# Designing a minibinder against steroid Delta-isomerase

The target is steroid Delta-isomerase from Pseudomonadota.

Target sequence: MSAQTPERLCTLFTECFGAGDLDALVALYEDQAVLLPQPGHMARGRVAIRASLAAFLAMKGSFRMSPPRVIQGDGIALLFADWTLDAVGPDGSSINLAGQTTDVARRQPDGRWLYAIDSPFGVAGIG

Starting binder sequence: SRRITIRPVLAPRRRPAENGAADPDGYEPVLGPEWVVNIEDPRGRRVVLRYPPAAPPLEVIERAAAYRF

Co-folded model of the target and the binder:
Amino acid sequence: MSAQTPERLCTLFTECFGAGDLDALVALYEDQAVLLPQPGHMARGRVAIRASLAAFLAMKGSFRMSPPRVIQGDGIALLFADWTLDAVGPDGSSINLAGQTTDVARRQPDGRWLYAIDSPFGVAGIG
Amino acid sequence: SRRITIRPVLAPRRRPAENGAADPDGYEPVLGPEWVVNIEDPRGRRVVLRYPPAAPPLEVIERAAAYRF
Repeated sequence: MSAQTPERLCTLFTECFGAGDLDALVALYEDQAVLLPQPGHMARGRVAIRASLAAFLAMKGSFRMSPPRVIQGDGIALLFADWTLDAVGPDGSSINLAGQTTDVARRQPDGRWLYAIDSPFGVAGIG
Repeated sequence: SRRITIRPVLAPRRRPAENGAADPDGYEPVLGPEWVVNIEDPRGRRVVLRYPPAAPPLEVIERAAAYRF
């Protein structure tokens, strides 16, 4: 699967996350992309990004993301979207984790769009 | 079962001043991230907890699930 627009990248992320398809999720990132999975933490490259995504998938939650607001330049885009992850905790608690992601997507030579920077908590994730 | 809501927020915090301090007490007010966690139990008791930004989300969830009112 590949994204022919930056908006499709967000849709594919949501579908792959819902399917628990870690290989497909990782494939949505550039080889040297960065993911900011929590404040003060940076996962650089697909190996580190895979580990971070696996931790989120392990929550076994229902993930939803709004349509992104997109600022598109030539071959590059800023994406802003609200997301929620609703899961059941170890004691049966209802968990609601949420944020506003701030992402950079880049168009590849073959025309597909990949994440270059993924900051799922936006500016609150930079620390 | 409990309801637990977790949000990262930017909040005023103290941190050591750097390179000739904007604050003579060695402190400067900045906005910094933290986890804000709302916990509500089935009886309607509520608490708001704040966790440091370095804590992974799964750890925050585990602590919130174990909280004793």

Every structure here, and every verdict on whether a mutation helps, harms or maintains binding, is computed rather than measured.

## 1. Leucine in place of Arg7

Arg7, on the binder's first strand, hydrogen-bonds to the backbone and side chain of target Asn96 and rests against target Ala98. With leucine there, the mutant ranks worse than the starting design, which remains the baseline.

The model finds no reliable placement for this binder. Leucine's side chain cannot form hydrogen bonds, so the strand probably loses an anchor.

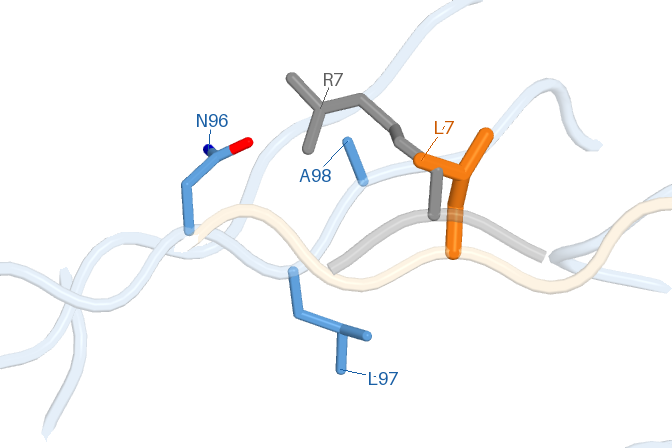
Leucine (orange) in place of binder Arg7 (gray), with target Asn96, Leu97 and Ala98 (blue). Throughout, dashed lines are the polar contacts of just the one model drawn; the text follows the consensus of the predictions, so the two can differ.

## 2. Valine in place of Ala55

The binder's Ala55 lies in a loop and only grazes target Gln38. Valine comes out ahead in the prediction, and this mutant becomes the baseline.

Val55 makes equally faint contact. Elsewhere, binder Arg2 gains a salt bridge with target Asp91, and the backbone of binder Pro53 gains a hydrogen bond to target Gln38. A beta-branched side chain restricts the backbone, so valine may act indirectly by steadying the loop.

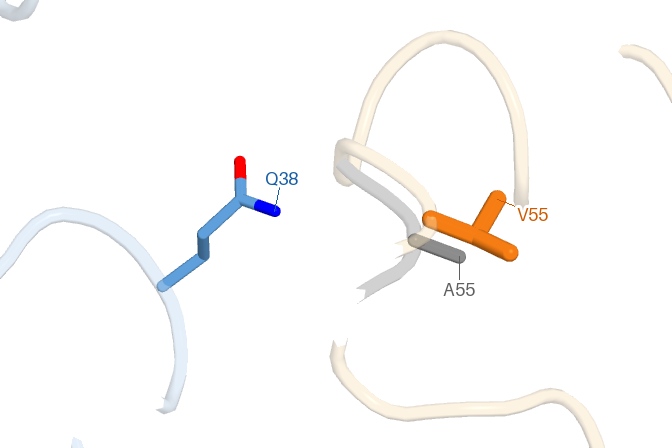
Valine in place of binder Ala55, beside target Gln38.

## 3. Leucine in place of Ser1, valine in place of Leu58

Binder Ser1 hydrogen-bonds to the backbone of target Gly92, while Leu58, in the binder's helix, leans on target Met59. Together the mutations are predicted to impair binding, and neither is kept.

Leu1 touches target Gly92 without the hydrogen bond. Val58 no longer reaches target Met59 and just brushes target Ala55. Either the lost polar contact or the shorter hydrophobic side chain could be responsible.

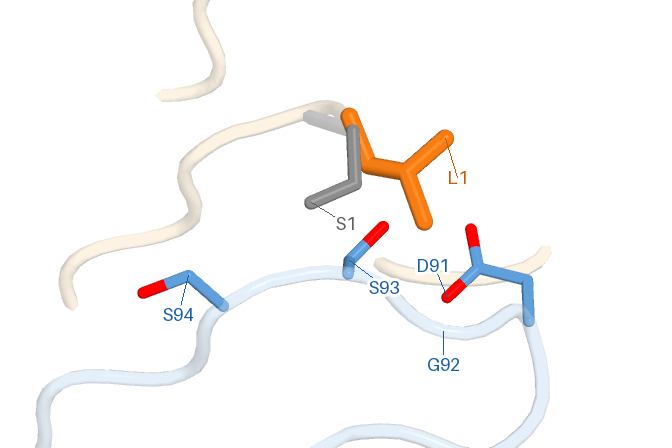
Leucine in place of binder Ser1, with target Asp91 through Ser94.

## 4. Asparagine in place of Arg2

Near the binder's N-terminus, Arg2 forms a salt bridge with target Asp91 and pairs backbone to backbone with target Ser94. The asparagine mutant ranks about level with the baseline and is not adopted.

The backbone pairing survives, but the salt bridge goes. Binder Ser1 settles against target Gly92, and binder Ala65 leaves target Pro90. The salt bridge seems dispensable, as those exposed to water often are.

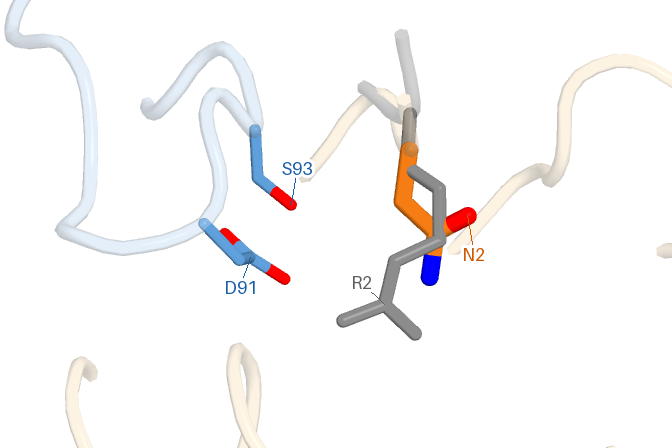
Asparagine in place of binder Arg2, near target Asp91 and Ser93.

## 5. Methionine in place of Arg7

Methionine offers a long, flexible side chain where binder Arg7 hydrogen-bonds to target Asn96 and contacts target Ala98. It comes out behind in the prediction, so arginine stays.

Met7 loses the bonds to target Asn96 and scarcely meets target Ala98. Taken with the leucine mutant, this suggests that a hydrophobic side chain, even a long one, cannot replace arginine's polar tip.

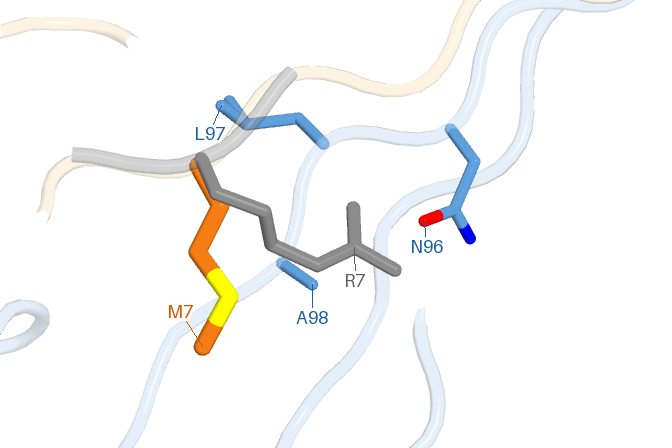
Methionine in place of binder Arg7, with target Asn96, Leu97 and Ala98.

## 6. Aspartate in place of Ala54

Ala54, in a binder loop, hydrogen-bonds through its backbone to target Gln38. Aspartate leaves predicted binding essentially unchanged, and the baseline stands.

Asp54 makes the same bond. The contact belongs to the main chain, which probably explains why the new side chain matters so little.

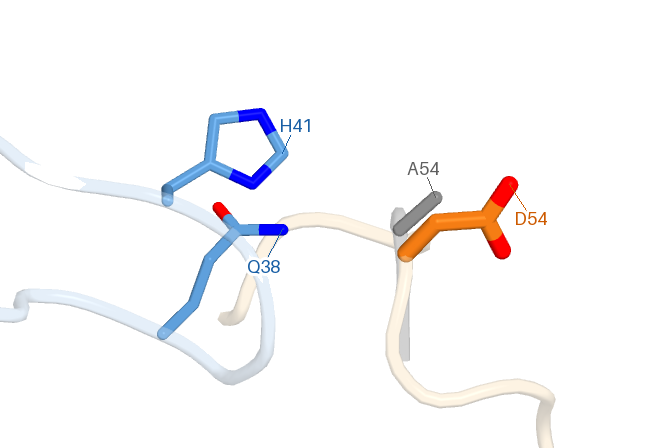
Aspartate in place of binder Ala54, near target Gln38 and His41.

## 7. Glutamate in place of Arg2, valine in place of Leu58

Binder Arg2 holds the salt bridge to target Asp91 and the backbone pairing with target Ser94, and binder Leu58 contacts target Met59. This mutant ranks far worse and is set aside.

No trustworthy complex emerges. Simply losing the salt bridge is tolerated in mutant 4, but glutamate may actively repel target Asp91. Valine may also cost hydrophobic contact, as in mutant 3. Neither mutation is tested alone, so their shares are unknown.

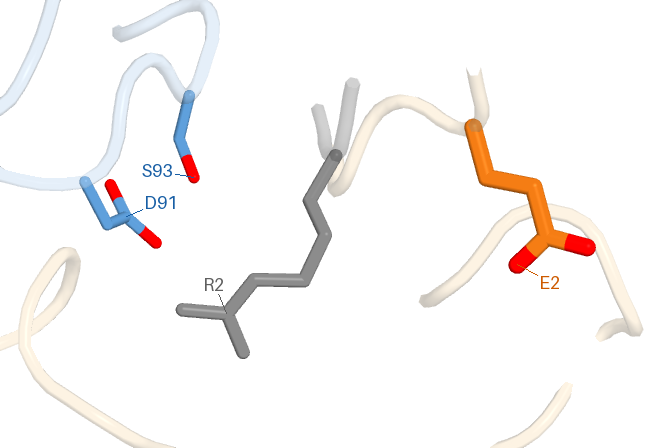
Glutamate in place of binder Arg2, overlaid on the baseline pose near target Asp91 and Ser93.

## 8. Asparagine in place of Arg2, leucine in place of Ala65

Binder Arg2 engages target Asp91 and Ser94, while Ala65, in the binder's helix, touches target Pro90. The pair is predicted to improve binding, and both mutations enter the baseline.

Leu65 nestles against target Gly89 and Ile95. Asn2 keeps the pairing with target Ser94 and adds a backbone hydrogen bond to target Ser93. Binder Ser1 trades its hydrogen bond to target Gly92 for simple contact, and binder Ile4 leaves target Ser93. Since asparagine alone is neutral in mutant 4, the gain likely comes from leucine reaching a hydrophobic surface that alanine cannot.

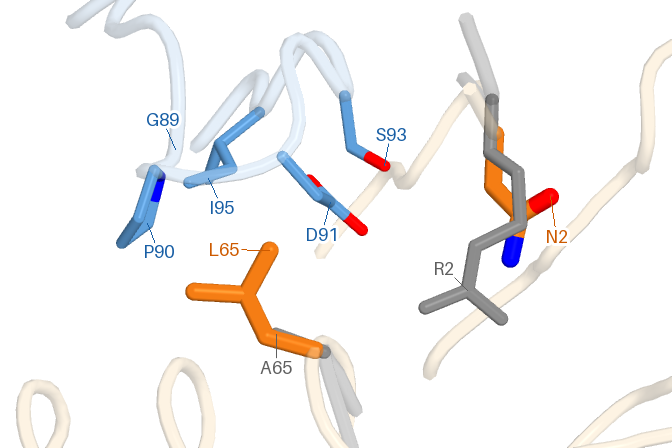
Leucine in place of binder Ala65 and asparagine in place of binder Arg2, with target Gly89, Pro90, Asp91, Ser93 and Ile95.

## 9. Leucine in place of Pro8

Pro8 sits in the binder's first strand, against target Phe121. Leucine comes out far ahead in the prediction and is carried forward.

Leu8 spans target Pro39, Phe121 and Ala124, although binder Trp35 gives up its contact with target Pro39. The larger side chain probably fills this nonpolar patch more completely. Leucine also suits a strand better than proline, whose ring constrains the backbone and leaves it without an amide hydrogen.

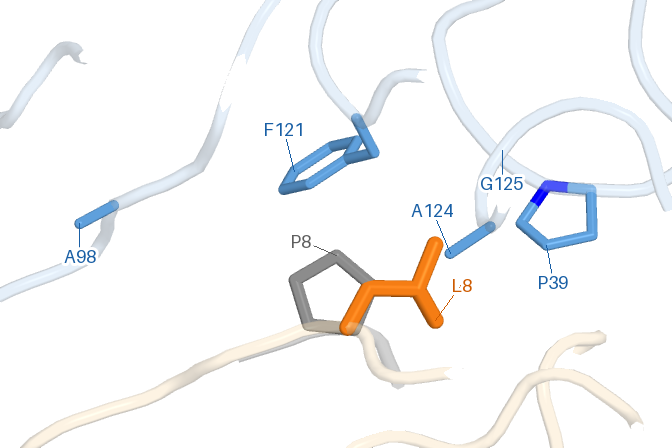
Leucine in place of binder Pro8, among target residues including Pro39, Phe121 and Ala124.

## 10. Alanine in place of Ser1, aspartate in place of Pro57

Binder Ser1 now rests on target Gly92, and Pro57, at the start of the binder's helix, meets target Gln38. By the model, the double mutant is far less likely to bind, so it is dropped.

Its position on the target is too uncertain to show contacts. Aspartate may bring a charge too near the nonpolar surface around target Phe56, but a contribution from Ala1 cannot be excluded.

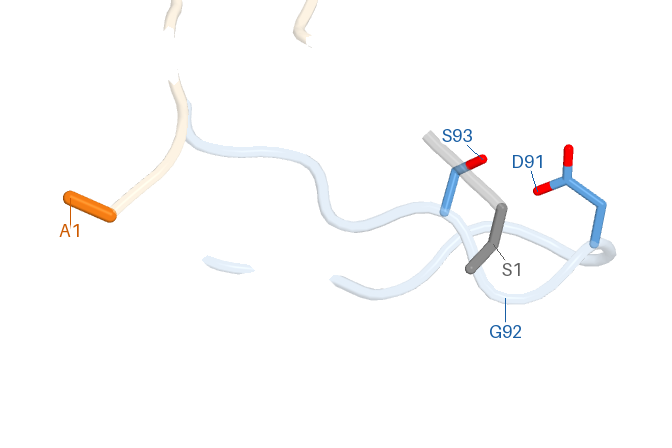
Alanine in place of binder Ser1, overlaid on the baseline pose beside target Asp91, Gly92 and Ser93.

## 11. Glutamate in place of Ala54, phenylalanine in place of Leu58

The backbone of binder Ala54 bonds to target Gln38, and binder Leu58 fits against Ala55 and Met59 on a target helix. The mutant falls far behind in the prediction, leaving the baseline as it is.

Glu54 hardly touches target Gln38, while Phe58 contacts target Ala55, Phe56 and Met59. The binder shifts and its strand pairing rearranges: target Ser94 loses binder Asn2 as a backbone partner and gains binder Ile6. Binder Ile4 also leaves target Ile95. The bulky ring may push the binder out of position, though glutamate could share the blame.

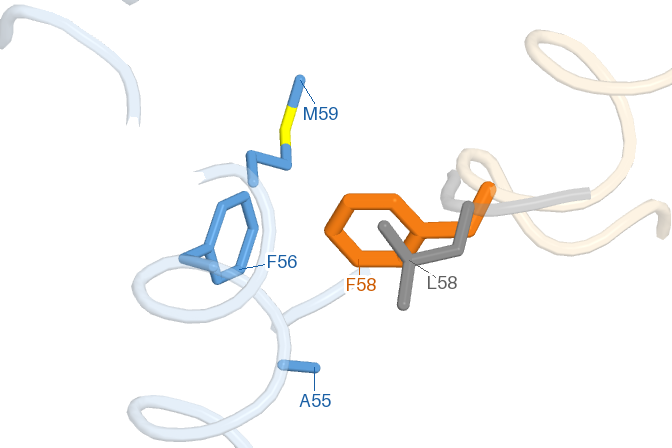
Phenylalanine in place of binder Leu58, with target Ala55, Phe56 and Met59.

## 12. Glutamate in place of Ile61

From the binder's helix, Ile61 contacts target Met59 and Ile95. Glutamate is predicted to impair binding severely, and isoleucine is retained.

The model cannot settle on a bound arrangement. A carboxylate between these hydrophobic side chains would shed water without gaining a charged partner, which is the likely penalty.

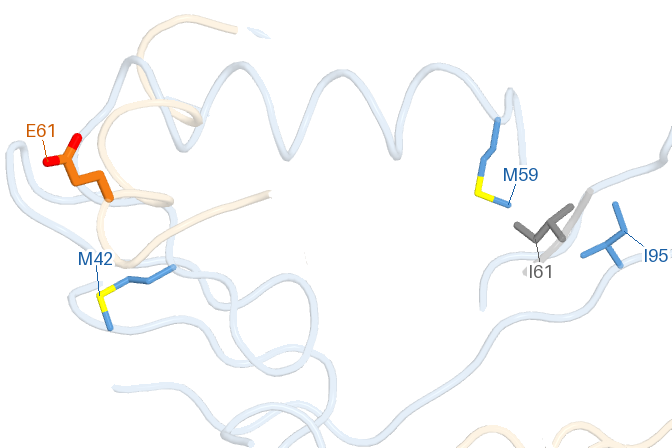
Glutamate in place of binder Ile61, overlaid on the baseline pose with target Met42, Met59 and Ile95.

## 13. Tyrosine in place of Thr5, isoleucine in place of Pro53

Thr5, on the binder's first strand, only skims target Asn96. Pro53, in a binder loop, lies against target Pro39 and bonds through its backbone to target Gln38. The combination ranks far worse and is not kept.

Neither new residue stays in contact with the target. The binder moves, separating its Leu10 from target Val123 and its Pro33 from target Pro39, and breaking the bond from its Ala54 to target Gln38. Proline may be shaping the loop, but its loss cannot be separated from the effect of tyrosine.

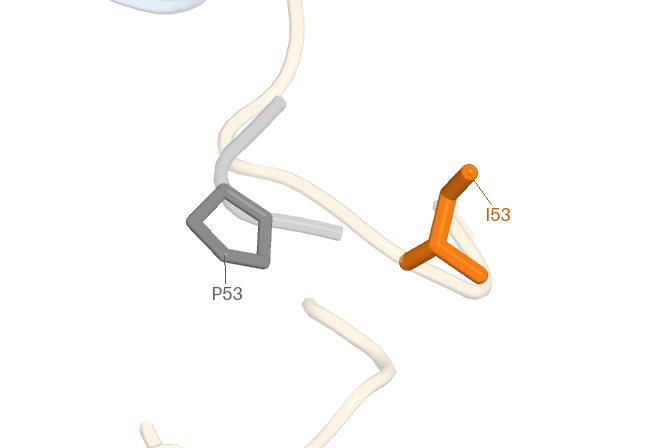
Isoleucine in place of binder Pro53, with the baseline binder overlaid on the mutant's pose and no target residue near enough to draw.

## 14. Leucine in place of Pro57

Binder Pro57 opens the helix and touches target Gln38. With leucine, the design is about as likely to bind, by the model, and the baseline keeps proline.

Leu57 reaches target Phe56 and Leu97 and bonds through its backbone to target Gln38, which binder Trp35 and Val55 now also engage. In exchange, binder Ala54 loses its bond to target Gln38, binder Leu58 leaves target Met59, and binder Ile61 leaves target Ile95. Gains and losses appear to cancel, and proline itself seems not to be essential here.

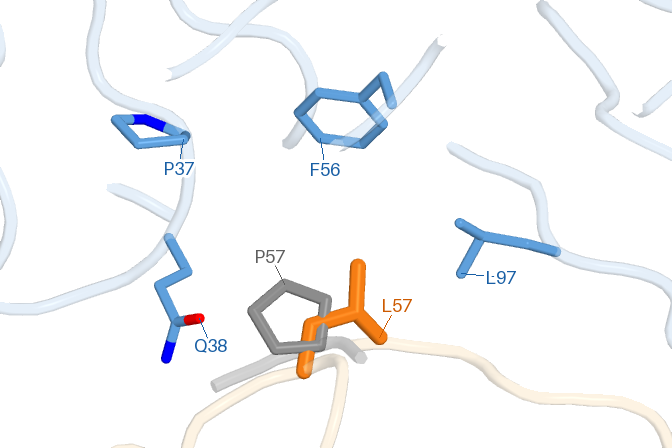
Leucine in place of binder Pro57, with target Pro37, Gln38, Phe56 and Leu97.

## 15. Glutamine in place of Pro57, tyrosine in place of Leu65

On the binder's helix, Pro57 meets target Gln38, and Leu65 meets target Gly89 and Ile95. The prediction puts this mutant far behind the baseline, which is retained.

There is no dependable bound structure to inspect. Tyrosine may be too large for the space by the target loop, or glutamine too polar for a site that accepts proline and leucine. Both could contribute.

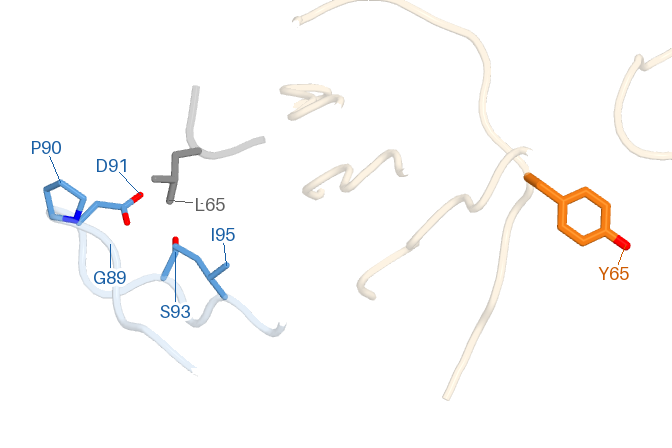
Tyrosine in place of binder Leu65, overlaid on the baseline pose near target Gly89, Pro90 and Ile95.

## 16. Serine in place of Pro33

Pro33, on the binder's second strand, lies against target Pro39. Serine ranks about the same and is not carried forward.

Ser33 instead hydrogen-bonds to the backbone of target Ala124, and binder Pro57 gains contact with target Phe56. These interactions plausibly make up for the lost contact between the proline rings.

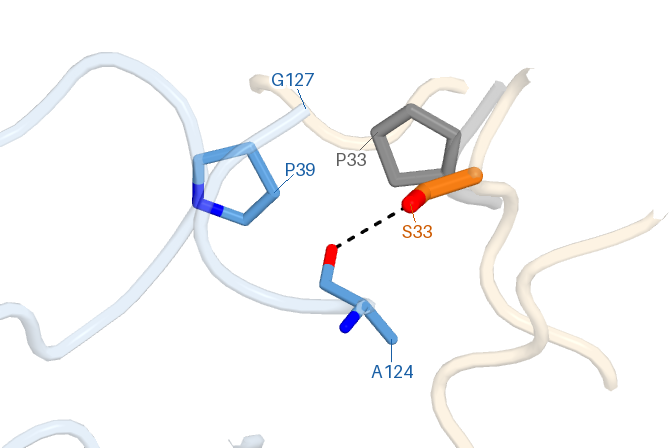
Serine in place of binder Pro33, with target Pro39, Ala124 and Gly127.

## What the predictions favor

The best design overall is mutant 9, which ranks far better than the start and has a confidently predicted interface. It carries asparagine in place of Arg2, leucine in place of Pro8, valine in place of Ala55 and leucine in place of Ala65.

Final binder sequence: SNRITIRLVLAPRRRPAENGAADPDGYEPVLGPEWVVNIEDPRGRRVVLRYPPAVPPLEVIERALAYRF

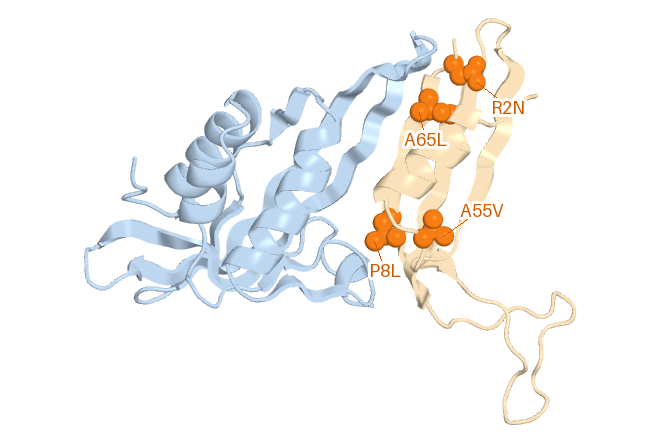
The whole final complex, with the target pale blue, the binder pale orange and the side chains that differ from the start as orange spheres.

The predictions favor a binder that pairs its backbone, through residues 2, 4 and 6, with the target strand at Ser94, Asn96 and Ala98. Binder position 7 prefers arginine, which hydrogen-bonds to target Asn96, over leucine or methionine. A salt bridge from binder position 2 appears optional.

Around that pairing, the model prefers aliphatic side chains that fit the available space. Binder Leu8 covers target Pro39, Phe121 and Ala124, supported by binder Leu10 and Trp35. On the binder's helix, Leu58, Ile61 and Leu65 cover target Ala55, Met59, Gly89 and Ile95. Near target Gln38, valine is favored over alanine at binder position 55, and the binder tolerates Asp54 or Leu57. Its second strand likewise accepts Ser33.

The clearest things to avoid in the binder are a negative charge at position 61 and a nonpolar residue at position 7. Less certainly, because the evidence comes from double mutants, the predictions also disfavor a smaller or aromatic residue at 58, an aromatic one at 65, a polar or acidic one at 57, an acidic one at 2, and the loss of Pro53.